The target is a YlbF family regulator from Tepidibacter.

Target sequence: MNNKTKELVEFICDTDEFMNLKNAKRNIDKNKNLKKQVDDFKKRQLKMQKSKLSKEQLNSEMMRLNNDFKALHEIPQVTEFFQSTKEFNNMMFNLFKEINILLDSKLNSKK

Starting nanobody, numbered sequentially along the chain: QVQLVESGGGLVQAGGSLRLSCGASGTPYRPKRMGWYRQASGKQRELVASITSDGTTNYADSVKGRFTISRDNAKNTVYLQMNSLKPEDTAVYYCKADILVLGYLIDYWGQGTQVTVSS

All structures and binding effects described here were predicted from computer models, not measured.

The first step made two mutations in the binder's CDR3, Leu100→Asp/Ile106→Phe. Leu100 had only grazed target Leu46, whereas Ile106 had rested against target Phe82, Thr85 and Lys86. Predicted affinity was lower, and the variant could not be placed reliably on the target. The effects of the two mutations could not be separated, and the starting nanobody remained the working design.

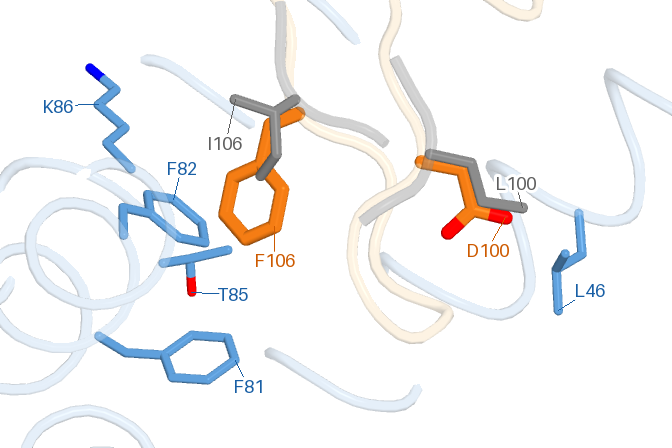
Leu100→Asp/Ile106→Phe near target Leu46, Phe82, Thr85 and Lys86, with old side chains in gray, new ones in orange and target residues in blue. Only one of the repeated predictions is pictured each time, with dashes for its possible hydrogen bonds; a bond that most other predictions lack is treated as absent in the text.

The second step, Tyr104→Phe, altered a CDR3 ring that lay against target Lys42 and Phe81. The calculation disfavored it and gave no dependable structure. Since only the hydroxyl was removed, a polar tip may suit a site that includes a lysine.

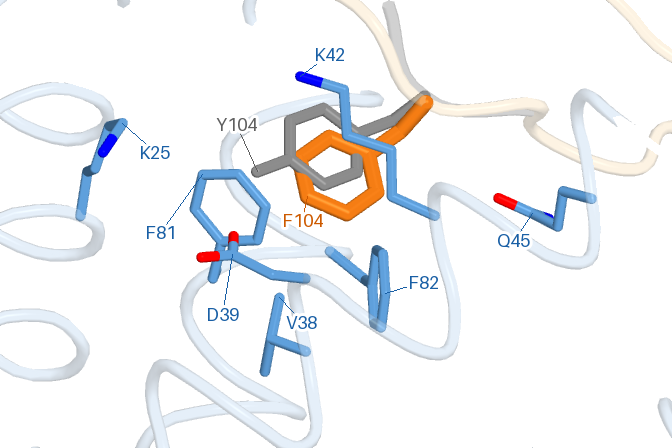
Tyr104→Phe among target residues including Lys25, Lys42 and Phe81.

Next, Ile106→Phe was tried alone, replacing the side chain that met target Phe82, Thr85 and Lys86. Computed binding went down, and the binder's position was uncertain. This mutation was therefore enough to do harm without Asp100, perhaps because a rigid ring fitted the helix surface less well than compact isoleucine.

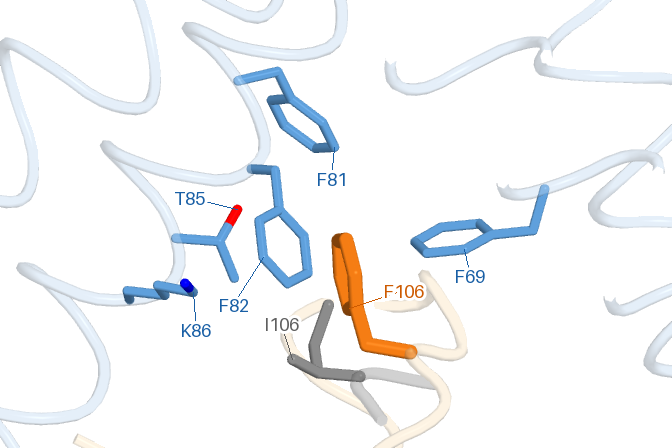
Ile106→Phe beside target Phe82, Thr85 and Lys86.

Step four combined Tyr29→Met/Leu105→Asp. In CDR1, Tyr29 had touched target Asn89; in CDR3, Leu105 had contacted target Gln45, Leu46 and Gln49, with a backbone hydrogen bond to that Gln45. The pair came out behind in the prediction, with no trustworthy complex. Burying a charge in place of leucine could have been costly, although Met29 may also have contributed.

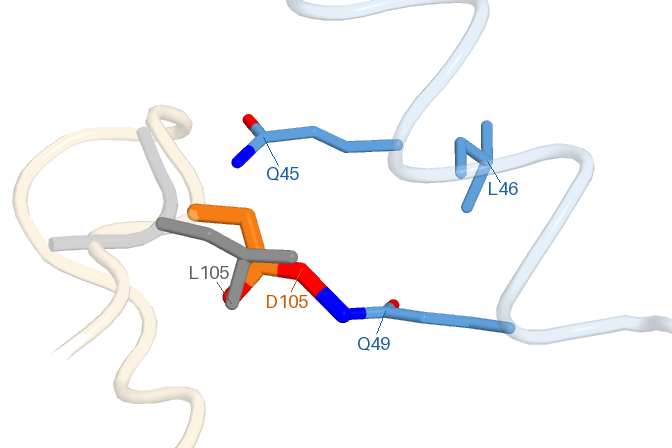
Leu105→Asp with target Gln45, Leu46 and Gln49.

Val101→His changed a CDR3 residue seated against target Thr85 and Asn89. It was predicted to be harmful. No clear binding mode emerged, but the larger, more polar ring may have been hard to accommodate between these neighboring turns of helix.

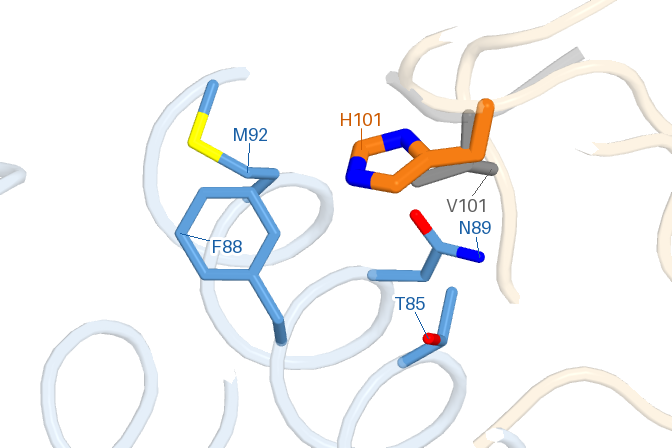
Val101→His facing target Thr85, Phe88, Asn89 and Met92.

Step six introduced Val101→Ile/Asp107→Met, replacing the valine on target Thr85 and Asn89 and a CDR3 aspartate that scarcely reached target Lys86. Predicted affinity was far higher, and this variant became the working design. Ile101 kept the valine's partners, while Met107 found target Phe69. Elsewhere, the backbone of binder Gly26 gained a hydrogen bond to target Asn89, and framework residues Tyr37 and Leu47 met target Met63 and Asn59, respectively. Added nonpolar contact probably helped, but neither mutation could be credited alone.

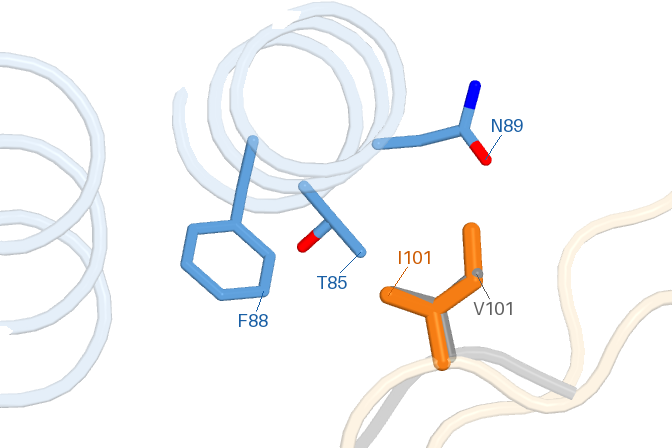
Val101→Ile beside target Thr85, Phe88 and Asn89.

Arg33→Tyr/Ile106→Phe followed. Arg33, in CDR1, had hydrogen-bonded to target Gln49 and the backbone of target Met48 and leaned on target Met62; Ile106 still covered target Phe82, Thr85 and Lys86. Computed binding fell sharply. Tyr33 merely rested on target Gln49, and Phe106 lost target Lys86. Binder Leu47, Asn58 and Leu105 also parted from target Met62, Leu58 and Gln49, respectively, suggesting that the pair had shifted the whole binder.

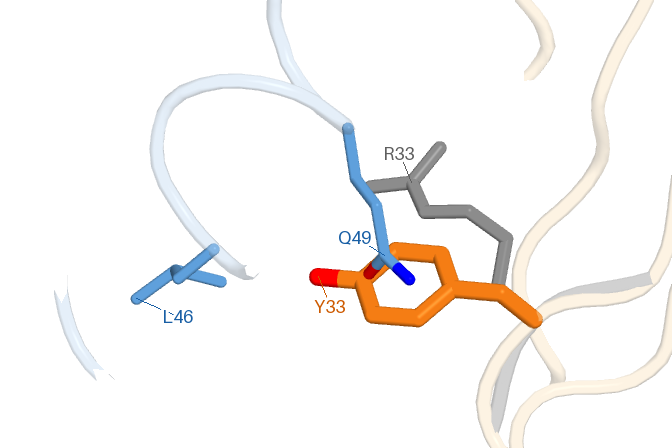
Arg33→Tyr near target Leu46 and Gln49, with the old binder superimposed on the new pose.

In step eight, Ile106→Phe was made by itself in the working design, at the same patch of target Phe82, Thr85 and Lys86. It was strongly disfavored by the calculation, and no convincing arrangement was found. Ile101 and Met107 had apparently made no room for the ring.

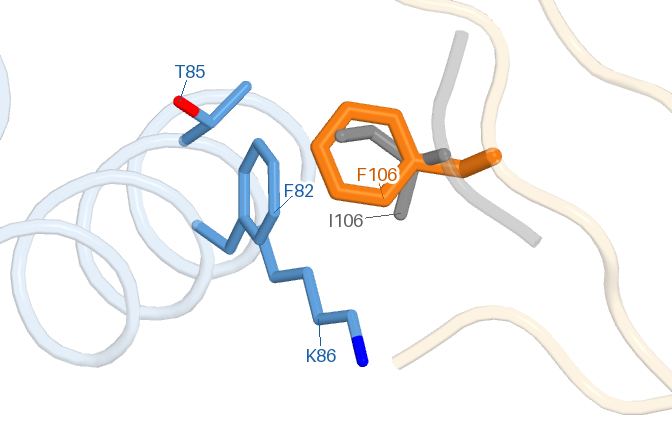
Ile106→Phe with target Phe82, Thr85 and Lys86.

Tyr104→Phe/Ile106→Phe changed that isoleucine together with the tyrosine, which now touched target Lys25, Lys42 and Phe81. The variant came out far behind in the prediction and had no well-defined position. Each mutation had been disfavored separately, and there was no sign that one compensated for the other.

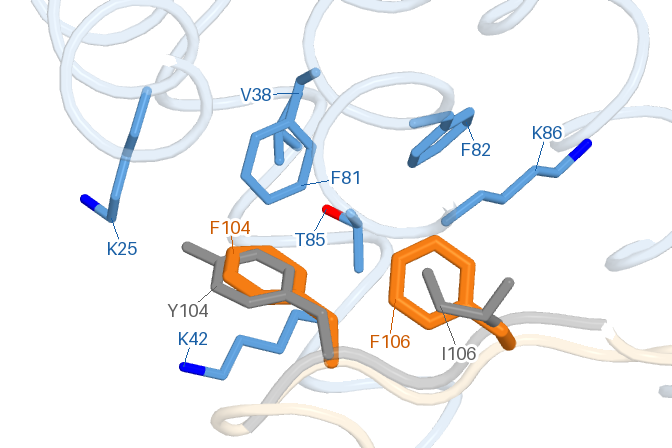
Tyr104→Phe/Ile106→Phe amid target Lys25, Lys42, Phe81, Phe82, Thr85 and Lys86.

Step ten, Pro28→Val, replaced a CDR1 residue nestled against target Met92, Phe93 and Phe96. Predicted affinity was lower. Valine retained both phenylalanines but lost the methionine, so proline's ring may have matched this hydrophobic patch better or held the loop in a suitable shape.

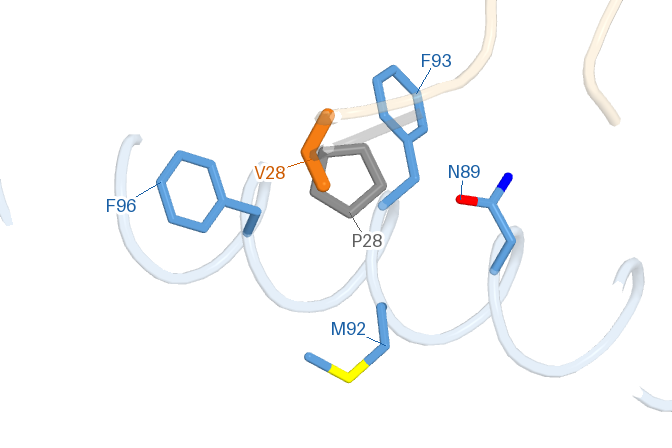
Pro28→Val against target Met92, Phe93 and Phe96.

The adjacent mutation Tyr29→Phe involved a ring that only brushed target Phe88, Asn89 and Met92. It was predicted to be harmless but brought no gain, and was not kept. Phe29 settled against target Asn89, and the hydroxyl seemed to matter little here.

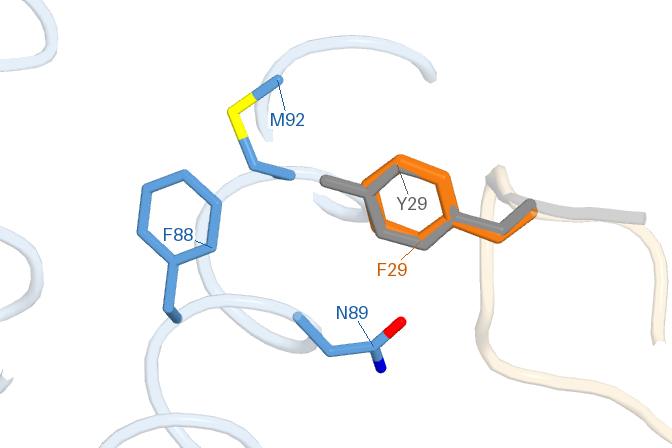
Tyr29→Phe near target Phe88, Asn89 and Met92.

Gly103→Arg added a long side chain where CDR3 had made glancing contact with target Lys42. Computed binding went down steeply. Arginine touched that lysine just as lightly, so the contacts did not explain the loss. Repulsion between positive charges, or a loop shape requiring glycine, might have been responsible.

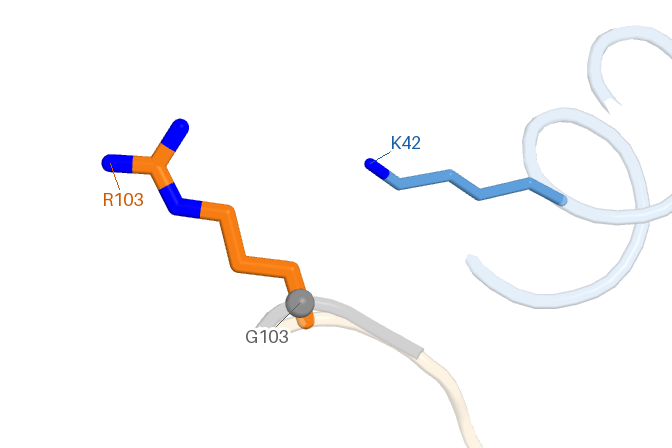
Gly103→Arg beside target Lys42.

Step thirteen, Pro28→Tyr, returned to the proline on target Met92, Phe93 and Phe96. The calculation disfavored it. Tyr28 kept the phenylalanines and hydrogen-bonded to target Asn100, and binder Gln1 gained a hydrogen bond to target Asn90. However, the methionine contact vanished, as it had with valine, and binder Gly26 and Thr27 lost their hydrogen bonds to target Asn89. Proline again appeared to seat CDR1 better.

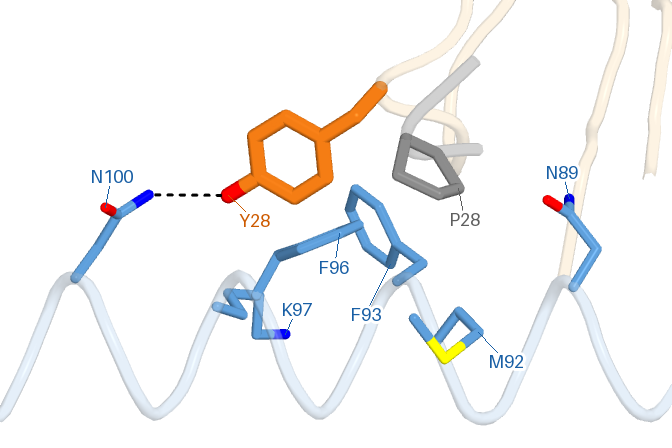
Pro28→Tyr with target Asn89, Met92, Phe93, Phe96 and Asn100.

Leu100→Asp was then tested alone, at a position with no persistent target contact in the working design. It came out ahead in the prediction and was carried forward. Aspartate made no lasting contact either, leaving the gain unexplained by the interface, though it may have suited an exposed part of the loop. In the first step, any such benefit could have been masked by Phe106.

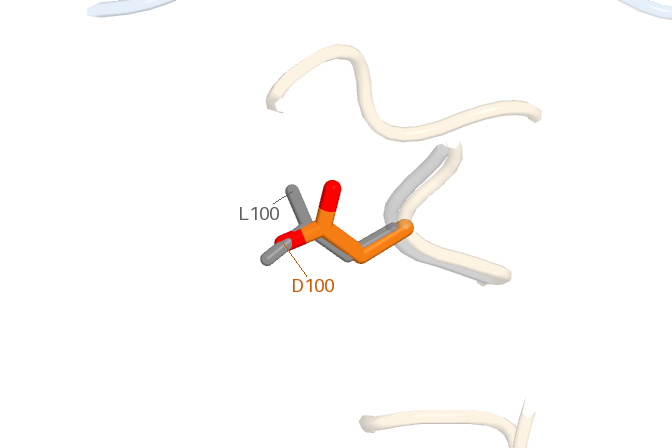
Leu100→Asp, with no target residue near enough to be drawn.

Ile101→Leu rearranged the side chain lying on target Thr85 and Asn89. Predicted affinity was much lower, even though leucine kept both partners and added target Phe88. Valine and isoleucine branch next to the backbone, unlike leucine and histidine, so that shape probably mattered more than extra reach.

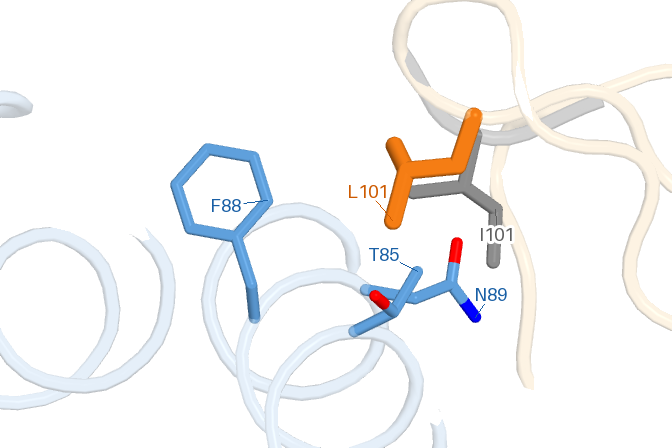
Ile101→Leu facing target Thr85, Phe88 and Asn89.

Step sixteen, Met107→Tyr, replaced the methionine that touched target Phe69. Computed binding went up, and the mutation joined the working design. Tyr107 contacted target Leu65, Asn66 and Phe69 and hydrogen-bonded to target Gln45. A broad ring with a polar tip seemed well matched to this partly nonpolar, partly polar site.

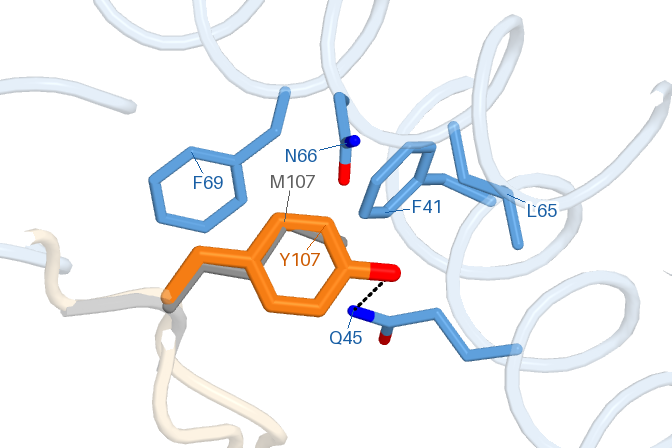
Met107→Tyr among target Phe41, Gln45, Leu65, Asn66 and Phe69.

Gly26→Ser altered the CDR1 residue whose backbone bonded to target Asn89. It was predicted to be harmful. Serine preserved the bond and added contact with target Phe93, so the contacts offered no reason for the decline.

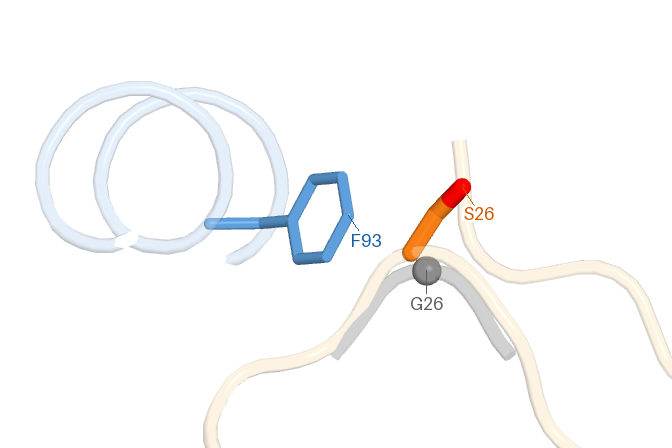
Gly26→Ser near target Phe93.

Gly26→Arg placed a larger side chain on the same backbone, bonded to target Asn89. Predicted affinity was essentially unchanged, and glycine stayed. Arginine, like serine, kept the bond and reached target Phe93; neither these contacts nor simple crowding explained why the two fared differently.

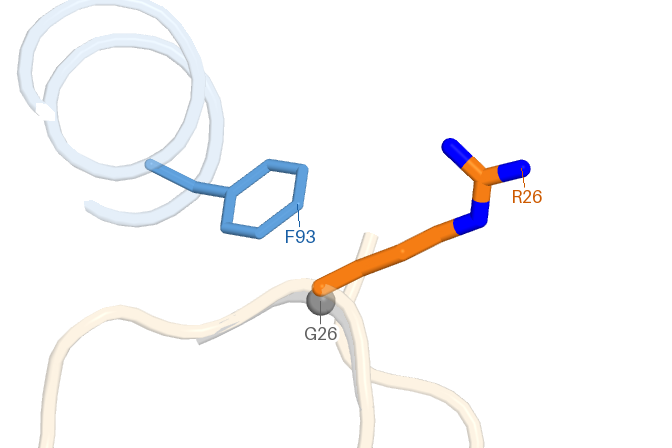
Gly26→Arg near target Phe93.

The best design overall came from step sixteen and carried Leu100→Asp/Val101→Ile/Asp107→Tyr. Its predicted affinity was far higher than that of the starting nanobody, and its interface was modelled with confidence.

Final sequence: QVQLVESGGGLVQAGGSLRLSCGASGTPYRPKRMGWYRQASGKQRELVASITSDGTTNYADSVKGRFTISRDNAKNTVYLQMNSLKPEDTAVYYCKADIDILGYLIYYWGQGTQVTVSS

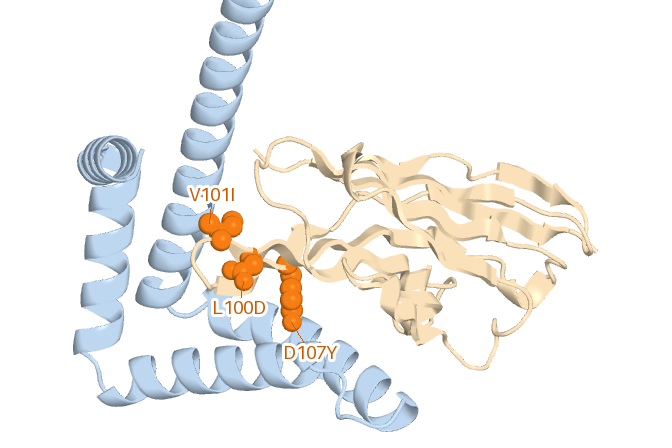
The final complex, with the target in pale blue, the binder in pale orange and side chains that differ from the start as orange spheres.

Against this helical target, the predictions favored a closely fitted CDR3. They preferred nonpolar side chains branched next to the backbone at binder position 101, on target Thr85 and Asn89, and at 106, on target Phe82, Thr85 and Lys86. Tyrosine suited the mixed surfaces facing position 104 (target Lys25, Lys42 and Phe81) and position 107 (target Gln45, Leu65, Asn66 and Phe69). Glycine was preferred to arginine at 103, and aspartate to leucine at the noncontacting position 100. In CDR1, proline at 28 was favored against target Met92, Phe93 and Phe96. Binder Leu102 on target Phe88, Leu105 on target Gln45, and Arg33, Tyr37 and Leu47 around target Met62 and Met63 also supported the modelled interface, although none was mutated alone.

The predictions argued against phenylalanine at binder positions 104 and 106, leucine or histidine at 101, arginine at 103, valine or tyrosine at 28, and serine at 26. Several of these made new contacts, so a side chain's fit appeared to be a better guide than how much of the target it could reach.